Side-chain swaps in a minibinder against a dihydrodipicolinate synthase family protein

The target is a dihydrodipicolinate synthase family protein from Pseudomonadota.

Target sequence: MKTIEGIIPVMLTPFTADNKIDYLGLKRLIDWYIENGADALFAVCHESSEMQYLTLEERVELASFVVEYSQQRVPVIASGHISDDLEQQIQELNAMAATGIDALVLVTNHLDPHNEGTTVFLRTLDALLMSLPESMALGLYECPAPYRRLLTDEELLYCAQSGRFQILKDVSCDLPTVTRRVQLTQHTPMTIVNANAAIAWEAMLAGSKGF

Starting binder sequence: SLSPKQISLFLFLILQSGTNEEEQEEVMEAVIRIIKELIKNNKDDEVRKAYEKLKEAKGKNFEEFSIAFDKALKVMF

The two are predicted to dock like this:
């Protein structure tokens, strides 16, 4: 498994005037990011990729396109689940896992949609882990929408020590938190990549592995 | 450590992230800090390369970078 780190732009989903995915624009964006030194691409992400407005078939098509067009020039990671229902999440995530992405990114708020706490989070996580391909490298993203569900240290260590997760996209927006999470995960396969632009430089100096 | 190409991409992504006036001010301050740190560490060439690269892309991100660059230079000189 490759380490996923460095500069990881979230792929914007360009749309035509009739609200279809502009694949010509997407080709140009992929080439531009890779030419300028992106270390990986994050396709099908909630905020910039507008995934909540795409059907599952469109999310799968988008991820497959980014994988195919990149031709392994860089790793491609993607999210793709938007449902709060466990059975539907399993369906969505398995469809995304089949696209050839290098890591499948779980959005933390979907594992605890009602903010009930660690027991619910870990129970849902374990069910997903049992239902997803064991060979599929995973990631985590603390997406701000619909609500920003930050991992507790217990949850972070559980994921990091499981050996199933390669990356956390940290949205704590707090340099001391990023610094502490880097320390907690430093002997695990999981890397911390900071999502907050305002602290991005300092977070890298503190040991986060990307932005 | 970031290569010279990656410095310009990094700055571009930081500038692109501001979606309202408050966030834009925060990312501008971050870019100014980064430029000052790069100049302090004798990375002037990397800052110049980032300027030229963002100039090629044009638009809002270049205008904001140019403002940040000028502010960083005024403080340094």

All structures and effects described here are a model's predictions, plausible but untested by experiment.

Step 1. The starting binder is the baseline, and the swap is L13V. Binder L13, in helix 1, packs against target P9 and F211. Should L13V be adopted, the target is predicted to be held more weakly. V13 keeps F211 but loses P9, probably because valine has a shorter reach.

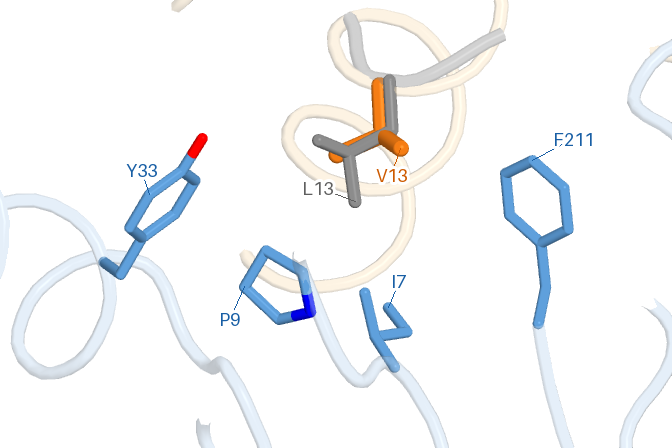
L13V near target I7, P9, Y33 and F211, with the old side chain gray, the new one orange and target residues blue. Here and below, any dashes link polar atoms that lie close in one sampled model; the discussion ignores those that don't recur across predictions.

Step 2. Next comes S17F/V27Y/R33N. Binder S17 (helix 1) and V27 (helix 2) only graze target A197, while R33 (helix 2) hydrogen-bonds to the target's A198 backbone and forms a salt bridge with E202. This variant's predicted binding is far weaker than the baseline's. F17 brushes target S48, Y27 packs on A197 and A198, and binder E26 reaches A198, but N33 makes no lasting contact. Losing the arginine's bonds is a plausible cause, though no swap is isolated.

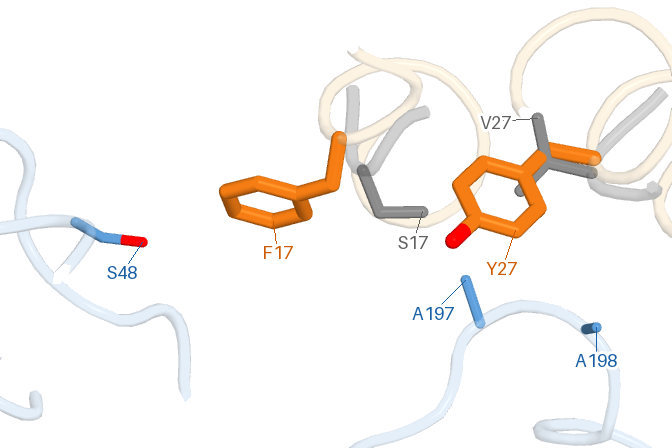
V27Y and S17F with target S48, A197 and A198.

Step 3. L9N changes a helix 1 leucine nestled among target I7, W32, Y33 and A38. In summary, predicted binding moves sharply downward. The model cannot place the variant with confidence, so its contacts are unknown. A polar amide probably suits this largely hydrophobic pocket poorly.

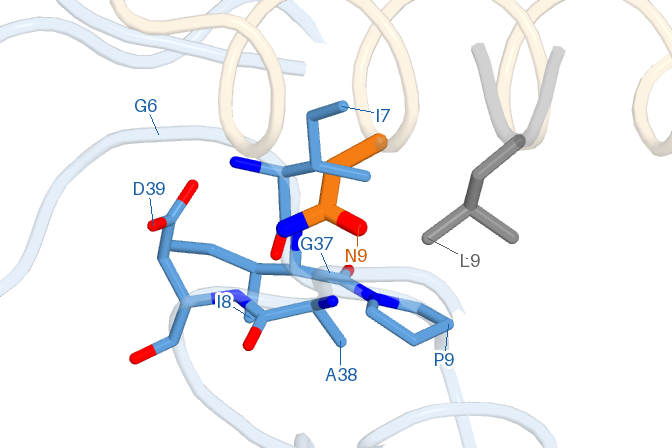
L9N, overlaid on the baseline's pose, with target G6, I7, I8, P9, G37, A38 and D39.

Step 4. L13F puts a ring in place of the leucine touching target P9 and F211. For this binder, the swap is expected to hinder binding severely. No reliable pose emerges. Phenylalanine may be too bulky; together with step 1, this suggests a site that selects for size and shape as well as hydrophobicity.

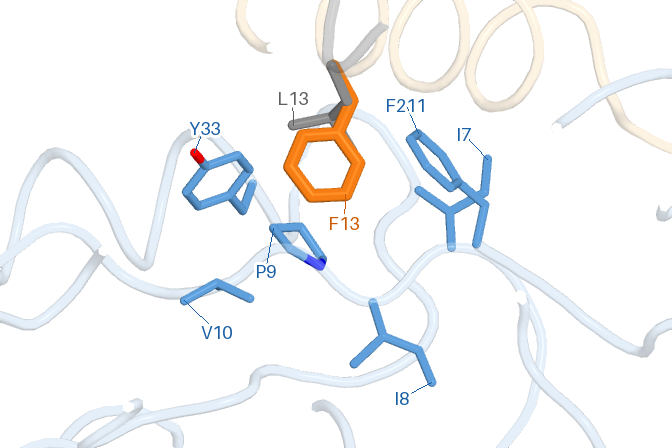
L13F with target I7, I8, P9, V10, Y33 and F211.

Step 5. L9A trims the leucine that contacts target I7, W32, Y33 and A38. Should it be adopted, the modelled hold on the target weakens. A9 only skims I7 and N36. Binder L2 also loses target I7, L13 loses P9, and Q6 loses its hydrogen bond to the G37 backbone. An underfilled pocket seems to loosen the neighboring contacts too.

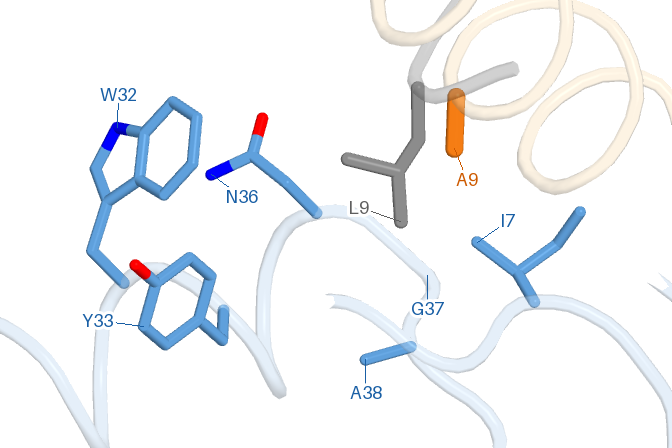
L9A with target I7, W32, Y33, N36, G37 and A38.

Step 6. In L13V/L38M/K53L, binder L13 starts against target P9 and F211, while L38 (helix 2) grazes W201 and K53 (helix 3) grazes N36. Computed binding for this variant falls far below the baseline's. V13 retains both partners this time, M38 packs on W201, and binder A57 meets target W32. However, L53 has no stable contact, binder L2 and Q6 leave I7, and Q6 loses its G37 hydrogen bond. L13V is costly alone, but the further drop cannot be assigned to a single swap.

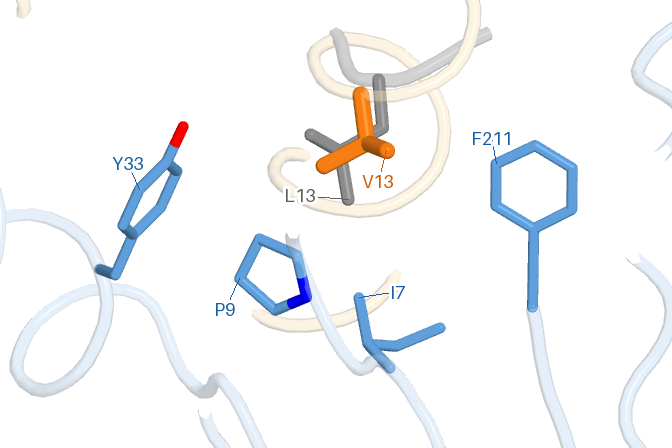
L13V with target I7, P9, Y33 and F211.

Step 7. F10I/I14Y/A30G spans helices 1 and 2. Binder F10 packs against target A200, W201, M204 and F211, I14 against A197, A200 and F211, and A30 against A198. The predicted direction for binding is steeply downward. The pose is too uncertain to read. Removing a well-packed ring, enlarging its neighbor and placing flexible glycine in a helix could each contribute.

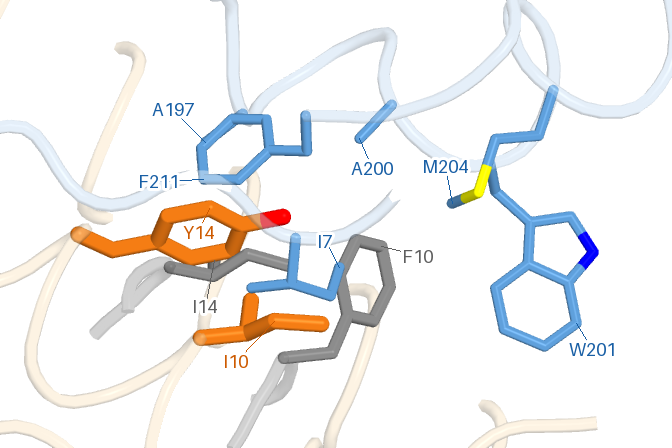
I14Y and F10I with target I7, A197, A200, W201, M204 and F211.

Step 8. I14Y alone replaces the isoleucine lying on target A197, A200 and F211. The model predicts that it hinders binding. Y14 hydrogen-bonds to the A197 backbone and packs on A197 and A198, but leaves A200 and F211. Binder F10 gains target I7 as Q6 loses it, and both A30 and R33 lose A198. The ring probably crowds helix 2 away, costing more than the new hydrogen bond repays.

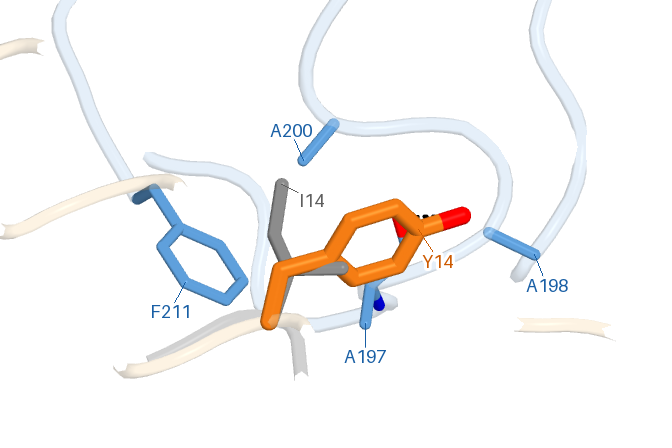
I14Y with target A197, A198, A200 and F211.

Step 9. I34F changes a helix 2 residue resting on target W201. Should it be adopted, the target is expected to be held more tightly. F34 keeps W201 and adds M204, and this wider hydrophobic contact apparently outweighs binder L2 slipping from I7 and M204 and K5 losing its packing on N36. I34F joins the baseline.

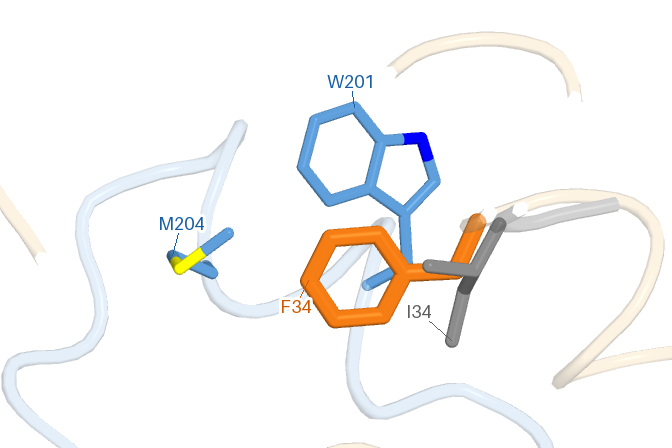
I34F with target W201 and M204.

Step 10. L9K introduces a charge where leucine now touches target I7, W32, Y33, N36 and A38. This variant's modelled binding is far weaker than the baseline's. It has no dependable pose. Burying lysine's charge is probably expensive, in keeping with the response to asparagine here.

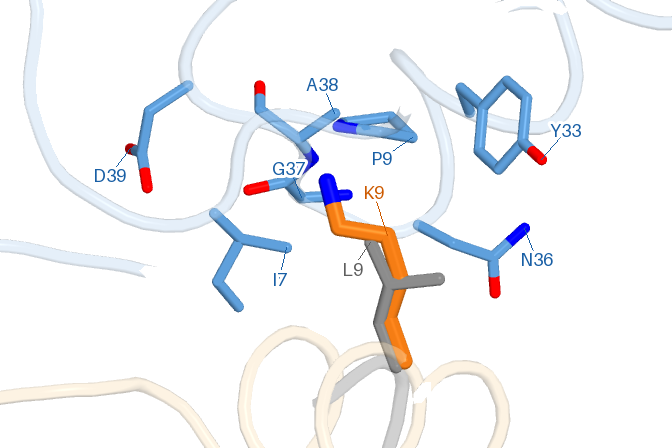
L9K, overlaid on the baseline's pose, with target I7, P9, Y33, N36, G37, A38 and D39.

Step 11. E37F replaces a helix 2 glutamate lying against target W201. In summary, predicted binding shows no clear movement. F37 packs on the same tryptophan and finds no new partner, so extra hydrophobic surface here seems to add little. The baseline keeps E37.

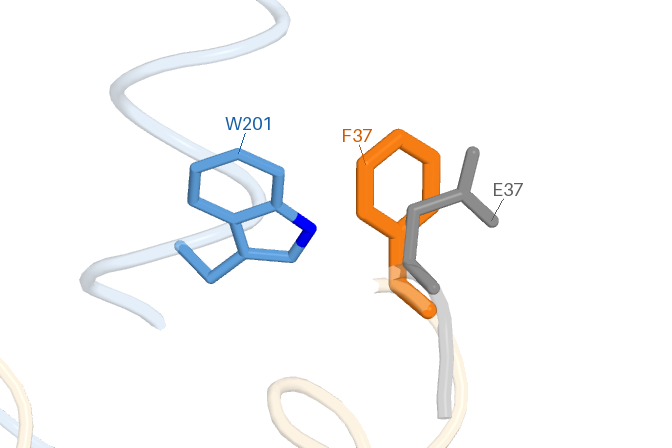
E37F with target W201.

Step 12. L2W/L13V/R33N alters binder L2, a loop residue lightly touching target I7 and M204, along with L13 on P9 and F211, and R33, bonded to A198 and E202. Together, the swaps are predicted to hinder binding greatly. W2 packs on target G6, I7 and M204, but V13 loses P9 and N33 disengages. Binder L9 gains G37, F10 trades A200 and M204 for I7, and K5 loses its hydrogen bond to the target's E35 backbone. The losses at 13 and 33 echo earlier steps and may mask any benefit from W2.

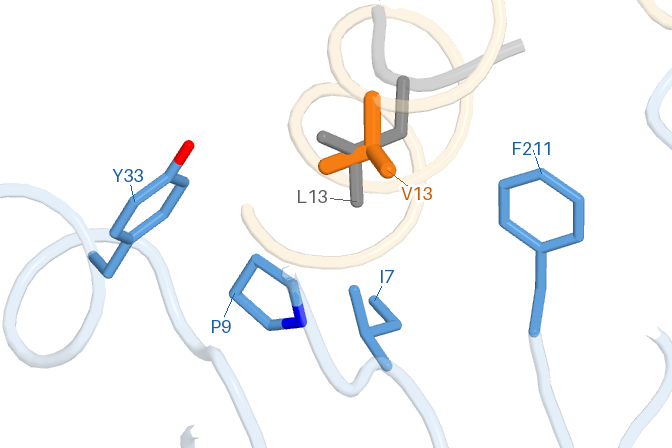
L13V with target I7, P9, Y33 and F211.

Step 13. In F12R/I14M/F34T, binder F12 (helix 1) starts on target W32, I14 on A197, A200 and F211, and F34 on W201 and M204. Should these swaps be adopted, the predicted grip tightens. R12 and M14 keep their predecessors' partners, T34 retains only W201, and binder F10 and L38 gain packing on W201. Arginine can lie favorably against an aromatic ring, and the smaller threonine may let its neighbors close in, but no swap can be credited individually. All three enter the baseline.

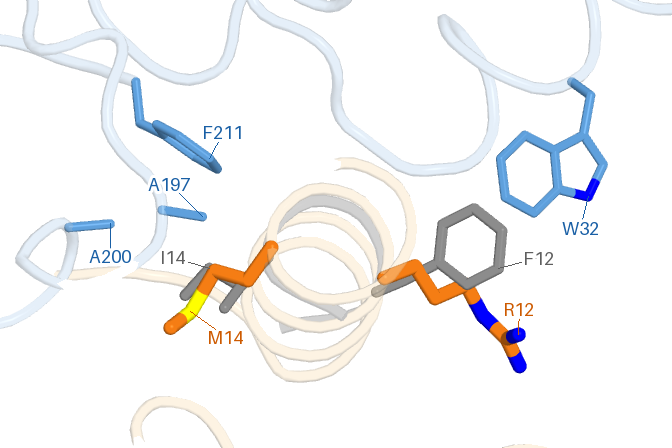
I14M and F12R with target W32, A197, A200 and F211.

Step 14. M14W enlarges the methionine resting on target A197, A200 and F211. Computed binding for this variant is much weaker than the baseline's. W14 shifts onto A197 and A198, binder A30 loses A198, and R33 loses both its hydrogen bond and its salt bridge. As with tyrosine, a large ring appears to displace helix 2.

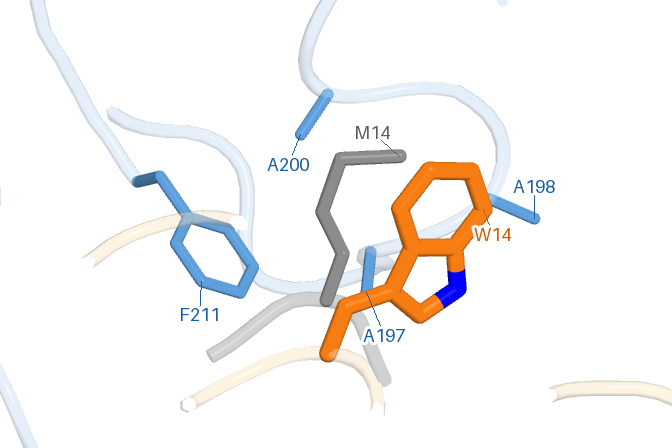
M14W with target A197, A198, A200 and F211.

Step 15. Q6I/L9A/F10L alters the core of helix 1's binding face. Binder Q6 packs on target I7 and G37 and hydrogen-bonds to the G37 backbone; L9 contacts I7, W32, Y33 and A38; F10 contacts A200, W201, M204 and F211. Predicted binding heads sharply downward. The model settles on no trustworthy pose. L9A is harmful alone, and losing the amide and the ring may compound it.

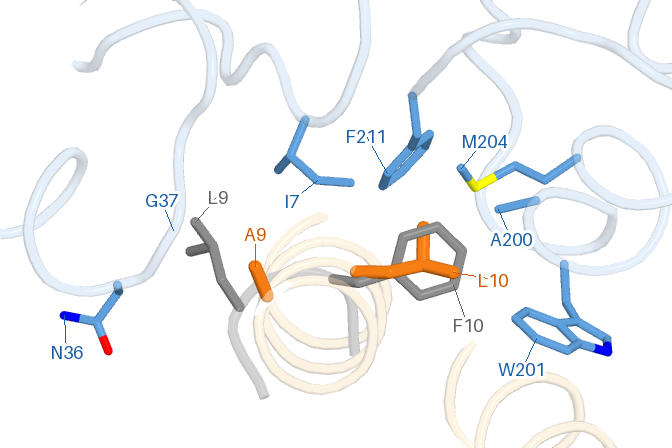
F10L and L9A with target I7, N36, G37, A200, W201, M204 and F211.

Step 16. E37D shortens a binder glutamate that now only grazes target W201. For this binder, the swap is predicted to help binding. D37 both packs on W201 and hydrogen-bonds to it. The shorter side chain probably positions its carboxylate to accept a bond from the indole NH, which phenylalanine cannot do. E37D joins the baseline.

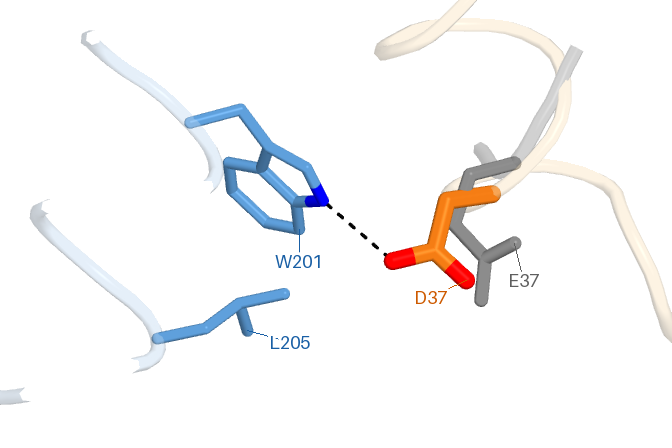
E37D with target W201 and L205.

The best design overall carries F12R/I14M/I34T/E37D relative to the start. Its predicted binding is far stronger, and its interface is modelled with confidence.

Final binder sequence: SLSPKQISLFLRLMLQSGTNEEEQEEVMEAVIRTIKDLIKNNKDDEVRKAYEKLKEAKGKNFEEFSIAFDKALKVMF

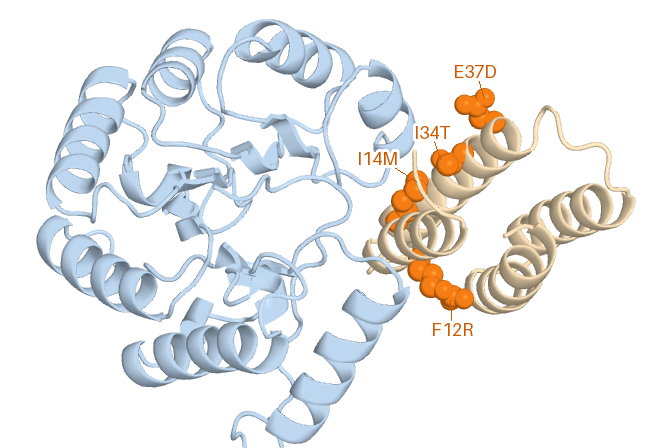
The final complex, with the target pale blue, the binder pale orange and side chains that differ from the start as orange spheres.

The predictions favor a closely fitted hydrophobic face on helix 1. Leucine suits binder position 9, among target I7, W32, Y33 and A38, and position 13, against P9 and F211. Position 14 favors a nonaromatic hydrophobic side chain, methionine or isoleucine, over A197, A200 and F211. Binder F10, spanning A200, W201, M204 and F211, looks worth keeping, although it is never swapped alone.

Around that face, the model favors polar partners: binder K5 bonding to the target's E35 backbone, Q6 to G37 and D39, R33 to A198 and E202, and D37 to W201. These assignments rest on contacts and combined swaps, except for D37, which is tested alone. Binder R12 covers target W32, A30 sits on A198, and T34 and L38 surround W201. Position 34 appears tolerant, since both phenylalanine and threonine feature in improved designs.

The predictions argue against polar, charged or tiny residues at 9, valine or phenylalanine at 13, large rings at 14, and changes that break R33's bonds. New contacts seem to pay only when these central ones survive.